The target is the LpdD-like chaperone-like domain-containing protein from Clostridium.

Target sequence: MIKIERCYKNINIKLEAIFVGDDLCAVVTGGDKPHVGAISVYSKEEGIKTISLKNHKDYIIGEIFINSIKDSFNGNISVSCGIHIDNISKEQIEDIYECCNKIFQESKVELYKVTTNLNEVEK

Starting nanobody, numbered sequentially along the chain: EVQLVESGGGLVKPGGSLRLSCAASGFTLSKYNMAWFRQAPGKEREFVSAILSNGETLYADSVKGRFTISRDNAKNSLYLQMNSLRAEDTAVYYCARDERPVGPHGRPYWVYWGQGTLVTVSS

In silico complex, binder last:
Amino acid sequence: MIKIERCYKNINIKLEAIFVGDDLCAVVTGGDKPHVGAISVYSKEEGIKTISLKNHKDYIIGEIFINSIKDSFNGNISVSCGIHIDNISKEQIEDIYECCNKIFQESKVELYKVTTNLNEVEK
Amino acid sequence: EVQLVESGGGLVKPGGSLRLSCAASGFTLSKYNMAWFRQAPGKEREFVSAILSNGETLYADSVKGRFTISRDNAKNSLYLQMNSLRAEDTAVYYCARDERPVGPHGRPYWVYWGQGTLVTVSS
Repeated sequence: MIKIERCYKNINIKLEAIFVGDDLCAVVTGGDKPHVGAISVYSKEEGIKTISLKNHKDYIIGEIFINSIKDSFNGNISVSCGIHIDNISKEQIEDIYECCNKIFQESKVELYKVTTNLNEVEK
Repeated sequence: EVQLVESGGGLVKPGGSLRLSCAASGFTLSKYNMAWFRQAPGKEREFVSAILSNGETLYADSVKGRFTISRDNAKNSLYLQMNSLRAEDTAVYYCARDERPVGPHGRPYWVYWGQGTLVTVSS
């Protein structure tokens, strides 16, 4: 399991991801009332497909996640994203994107560390 | 069939540099994710760096900024340039190949390994 949590300017964002066979299933949550705002699925053959609930821009975060890792991870990817802050400001939106980008870069390295920690390559 | 042979290890003073090489045979190196791992005495084998088939490079935090992974497709070889070496870098360094070429088959499985080359950083 990959688990990364960051608190940036009082905004808490958490990424949790598990391998489903060779594929990745992730959840990105944060803010005052974490929820499910959008779900995206990616495969190399079909690209990104997203279902968004009305008045939610969570799909932007989910698609950023997929685009951050798809060139360094060859499996299918799913992500559920739900970050909510009441009366969110423009500055808070930018802070969320910055925090998410840092979390997503860290997740790339963790994909390869987790595989090693499963002891899949011993004599 | 698949063979990986590391070389370039040795004794070096703190602050020094070494370049490790891994000669690959039995496959086209650029089609696979390749990595360096290391194992210090009494410790578990740990991830050092990877170069993905698409050319993207990944580094463990402990070596980022000091080590550089690269490959030479014409020589079918993988390299690790190690600068600013520290005593904690003392380990046997292993070259590893992912089980599969680039494709939809997901996460890495490090199943092919060389015999290792010893790096000792000591006064």

Nothing here has been measured: all structures and effects on binding are a model's predictions.

## Step 1: L58Y+G103R

With L58Y+G103R, the nanobody is predicted to bind more weakly than the starting design, which remains the parent. In the parent, L58 of CDR2 rests against target Y112, while G103 of CDR3 only grazes target N74. The variant cannot be placed reliably on the target, so its contacts are unknown and neither substitution can be singled out.

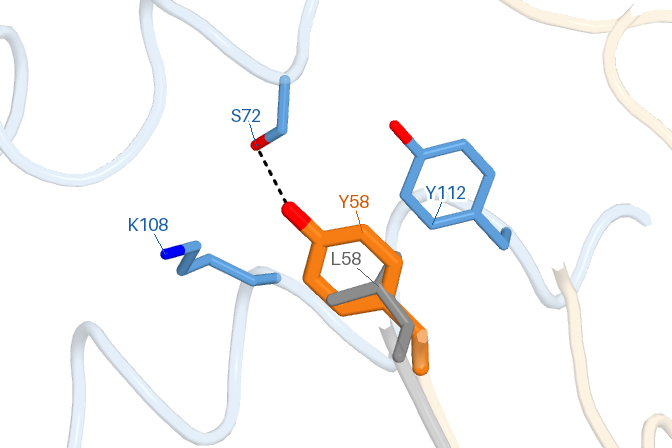
L58Y beside target S72, K108 and Y112, with the old side chain in gray, the new one in orange and target residues in blue. Each close-up shows one of several predicted models, with close polar atoms joined by dashes; the description keeps to bonds found in a majority of the models.

## Step 2: G103W+V111W

The CDR3 pair G103W+V111W leaves predicted binding about the same, and the parent stays. W103 finds no lasting partner, whereas W111 reaches target Y112 from a position that had no stable contact. The binder shifts: its N33 replaces N54 in hydrogen bonding to the backbone of target D71, and its R100 loses a salt bridge to target D22. Gains and losses may roughly cancel.

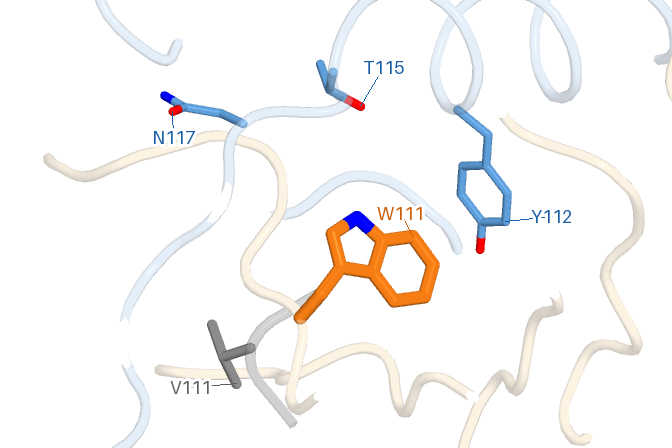
V111W near target Y112, T115 and N117, with the old binder laid onto the new pose.

## Step 3: L52D

L52D is predicted to bind more weakly and is set aside. The parent's L52, in CDR2, lies against target S72 and Y112. No reliable pose emerges for the variant, but a likely explanation is that aspartate removes a nonpolar surface and puts a charge, costly to strip of water, beside an aromatic ring.

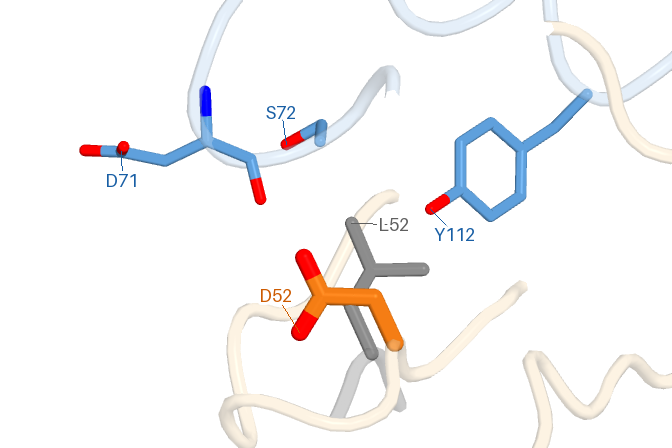
L52D with target D71, S72 and Y112.

## Step 4: P104E

P104E is predicted to bind much more tightly and becomes the parent. This CDR3 position hardly meets the target: proline brushes target N74 and G75, and glutamate only N74. The gains lie elsewhere. Binder H105 now hydrogen bonds to target D23 and packs against G75, and binder L58 reaches target V109. Removing proline's backbone constraint may let the loop seat the neighboring histidine better.

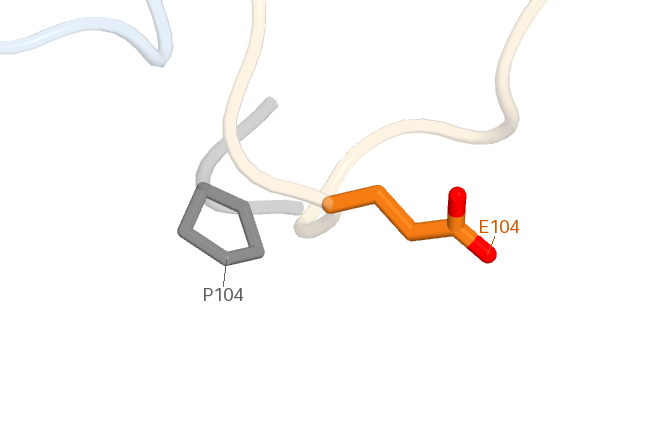
P104E, with the old binder laid onto the new pose and no target residue close enough to draw.

## Step 5: P108Y

The model has P108Y binding more weakly, so proline stays. In the parent, this CDR3 residue nestles against target F73 and Y112; tyrosine instead meets target N119 in a shifted pose. Binder R100 trades its salt bridge with target D22 for a hydrogen bond to N74, and binder F37 leaves target T115. The larger ring seems not to fit where proline sits.

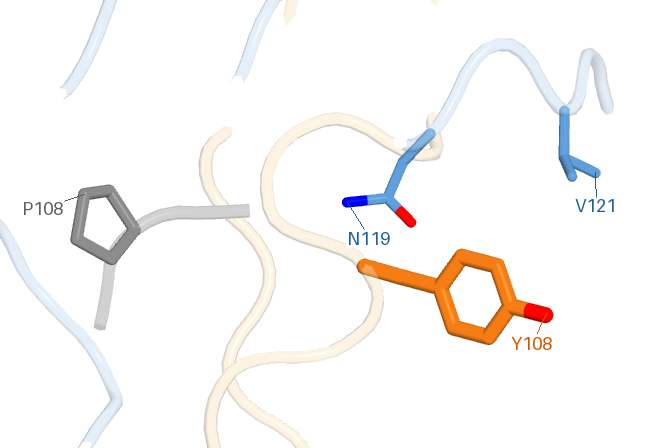
P108Y near target N119 and V121, with the old binder laid onto the new pose.

## Step 6: G106N+W110I

Together, G106N+W110I give a variant predicted to bind much more weakly, and both are dropped. N106 keeps glycine's backbone hydrogen bond to target N74 and adds contacts with target D22, F73 and G75. At position 110, tryptophan both packs against target Y112 and hydrogen bonds to its backbone, whereas isoleucine merely skims target N119. The pose shifts, and binder L52 also loses Y112. The loosened hold on that tyrosine may matter, but so may crowding at position 106.

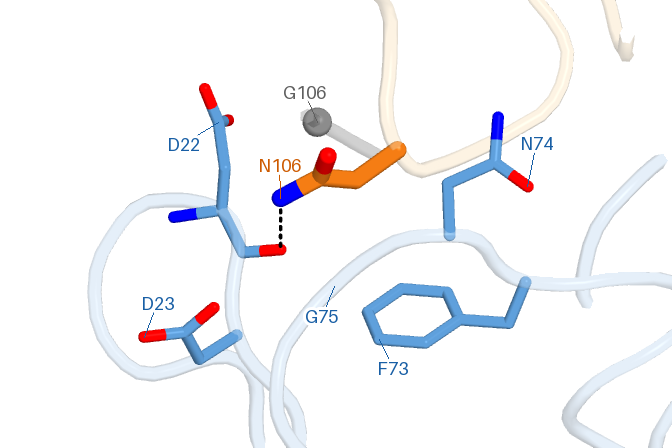
G106N among target D22, D23, F73, N74 and G75.

## Step 7: N33Y+V111I

N33Y+V111I is predicted to bind about as tightly as the parent and is not carried forward. In CDR1, N33 touches target Y112; Y33 instead lies along target D71, S72 and F73, hydrogen bonding to the backbones of D71 and F73. Binder position 111 has no lasting contact either way. Meanwhile, binder H105 and R107 lose their packing on target N76 and F73, respectively, which may offset the additions.

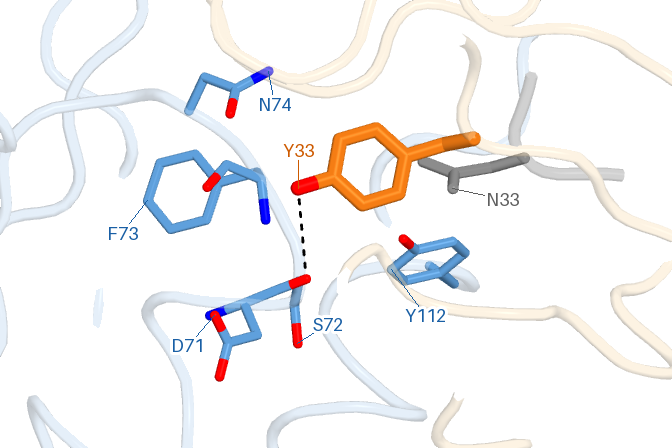
N33Y with target D71, S72, F73, N74 and Y112.

## Step 8: Y59F+G106Y

Carrying Y59F+G106Y, the nanobody is predicted to bind much more weakly, and the parent stands. Either ring at CDR2 position 59 only grazes target V109. In CDR3, the backbone hydrogen bond from position 106 moves from target N74 to G75, while R100 loses its salt bridge to target D22 and H105 leaves target N76. This suggests that the bulky tyrosine disturbs the loop, though the pair does not isolate it.

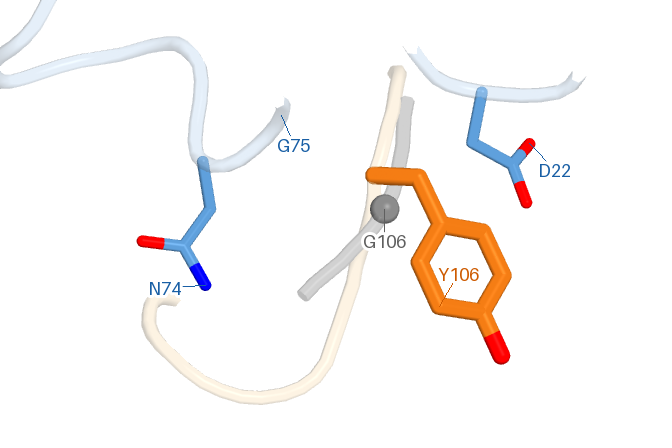
G106Y beside target D22, N74 and G75.

## Step 9: G103S+Y109R

G103S+Y109R is predicted to bind more tightly, and both substitutions enter the parent. Y109 packs against target T116, whereas R109 forms a salt bridge with target D22, bringing another positive charge to this acidic loop. S103 has no stable contact where glycine brushed target K44 and N74, but the backbone of adjacent binder V102 gains a hydrogen bond to N74. Either change could contribute.

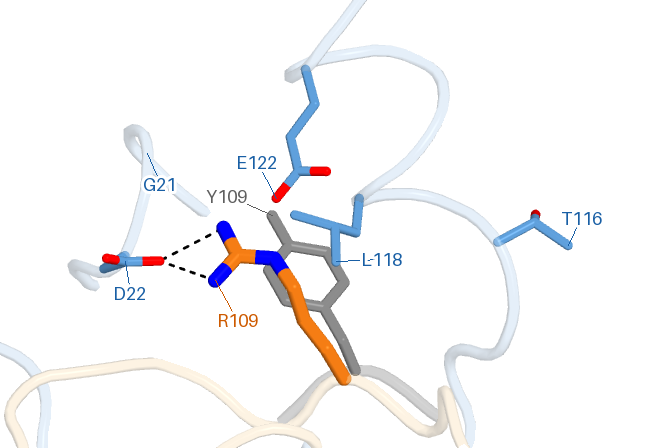
Y109R with target G21, D22, T116, L118 and E122.

## Step 10: G106R

On its own, G106R is predicted to bind much more weakly, so glycine is kept. The parent's G106 makes backbone-to-backbone hydrogen bonds with target N74 and G75. Arginine loses both and forms no salt bridge with nearby target D22. Binder F37 and R107 also lose their packing on target T115 and F73, respectively. All three variants with a side chain here fare badly, suggesting that this close approach needs glycine's small size or backbone freedom.

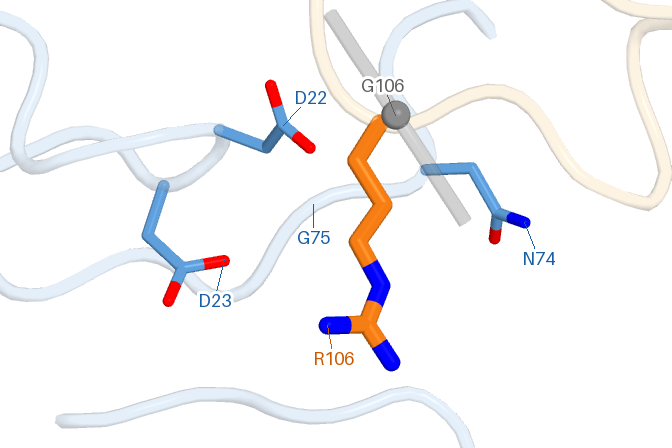
G106R near target D22, D23, N74 and G75.

## Step 11: E56D+P108I

The prediction for E56D+P108I is that it binds much more weakly, and neither substitution is retained. E56 in CDR2 forms a salt bridge with target K108; aspartate has the same charge but, one methylene shorter, apparently cannot reach. I108 keeps proline's contact with target Y112 but loses F73. Binder N54 also gives up its hydrogen bond to the backbone of target D71. This step alone cannot apportion the loss.

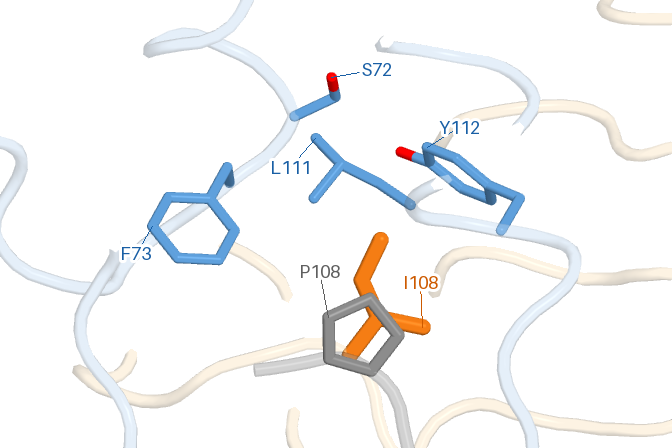
P108I with target S72, F73, L111 and Y112.

## Step 12: L58W

L58W is predicted to bind much more weakly, leaving the parent unchanged. Leucine spans K108, V109 and Y112 on one face of a target helix. Tryptophan keeps the first two but loses Y112. Binder F47 also parts from target V109, and binder N54 from target D71. The broad, rigid indole probably fits this surface less well than leucine and displaces its neighbors.

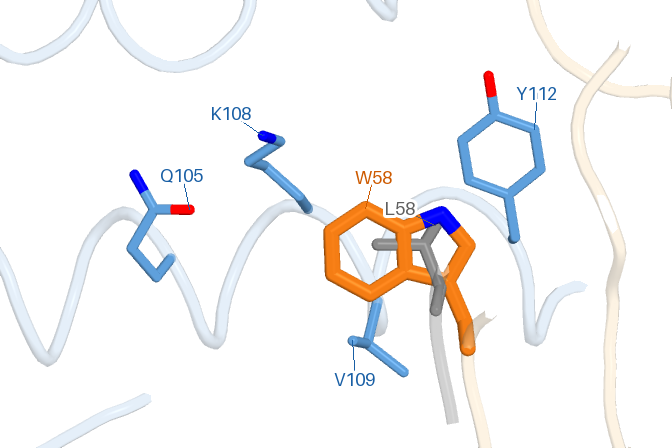
L58W against target Q105, K108, V109 and Y112.

## Step 13: V102A

With V102A, the design is predicted to bind more tightly and becomes the parent. Both residues hydrogen bond to target N74 through their backbone, but now the backbones of binder S103 and E104 do so too. Binder E56 gains a hydrogen bond to target S72, while binder G106 loses its bond to target G75. The smaller side chain may allow CDR3 to settle more closely around N74.

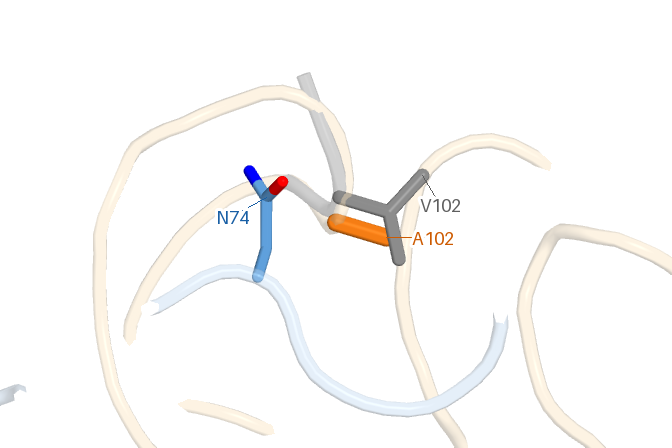
V102A beside target N74.

## Step 14: P108I

Made alone, P108I is predicted to bind much more weakly and is discarded. Isoleucine again holds target Y112 but not F73, and binder E56 loses its hydrogen bond to target S72. A large loss therefore does not require E56D. As tyrosine also fares worse here, proline's compact ring or its constrained backbone seems well matched to the two aromatic residues.

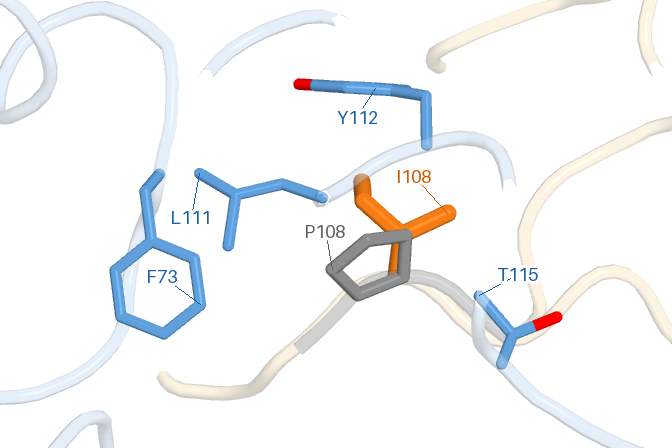
P108I with target F73, L111, Y112 and T115.

## Step 15: W110Y

The W110Y variant is predicted to bind more weakly, so tryptophan remains. Tyrosine preserves both the packing on target Y112 and the hydrogen bond to its backbone, and only the bond from binder E56 to target S72 disappears. The local contacts do not explain the result, although the larger indole may cover the surface better.

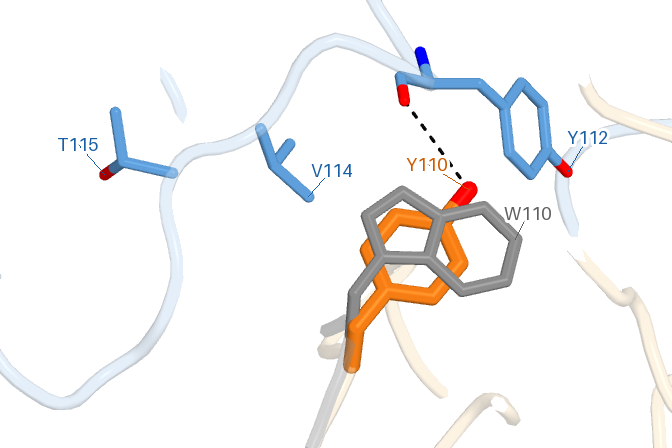
W110Y near target Y112, V114 and T115.

## Step 16: R109I

R109I is predicted to bind more weakly and is not adopted. The salt bridge to target D22 gives way to packing on target T116, the same contact that tyrosine makes before step 9. This single substitution supports the inference that charge pairing is worth more here than nonpolar contact.

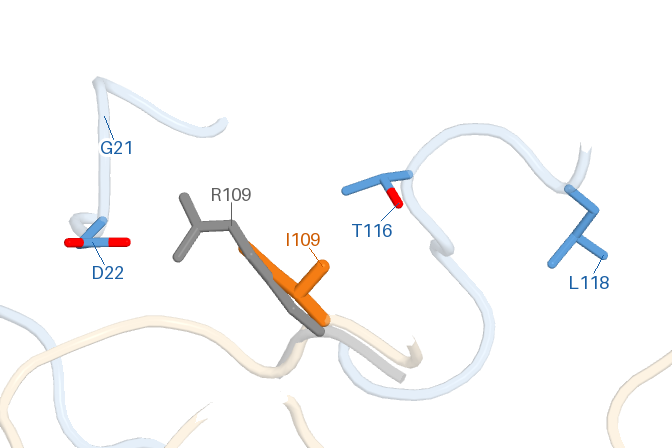
R109I with target G21, D22, T116 and L118.

## The resulting design

The best design of the series is that of step 13. It carries V102A+G103S+P104E+Y109R, all in CDR3, and is predicted to bind much more tightly than the start, with a confidently modelled interface.

Final sequence: EVQLVESGGGLVKPGGSLRLSCAASGFTLSKYNMAWFRQAPGKEREFVSAILSNGETLYADSVKGRFTISRDNAKNSLYLQMNSLRAEDTAVYYCARDERPASEHGRPRWVYWGQGTLVTVSS

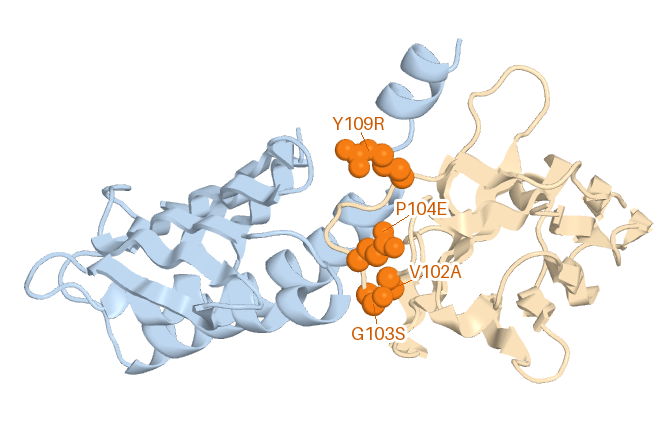
The whole final complex, with the target in pale blue, the binder in pale orange and the side chains that differ from the start as orange spheres.

## What the target wants

The predictions favor a closely fitted, largely nonpolar surface around target Y112. On the binder, this means leucines at 52 and 58, a proline at 108 that also reaches target F73, and tryptophan at 110. Binder N33 and framework F47 complete this patch. At its edge, binder E56 has the length to pair with target K108.

Along the target's loops, the predictions favor positive charge and backbone hydrogen bonds. Binder R100 and R109 pair with target D22, and binder H105 bonds to target D23. Alanine at binder position 102, glutamate in place of proline at 104 and glycine at 106 suit a CDR3 whose backbone gathers around target N74.

The predictions argue against a side chain at binder position 106, an aspartate at 52, a bulky aromatic at 58, and replacing P108, R109 or W110. Larger residues that add contacts locally bring no predicted gain in these variants when existing contacts are lost elsewhere.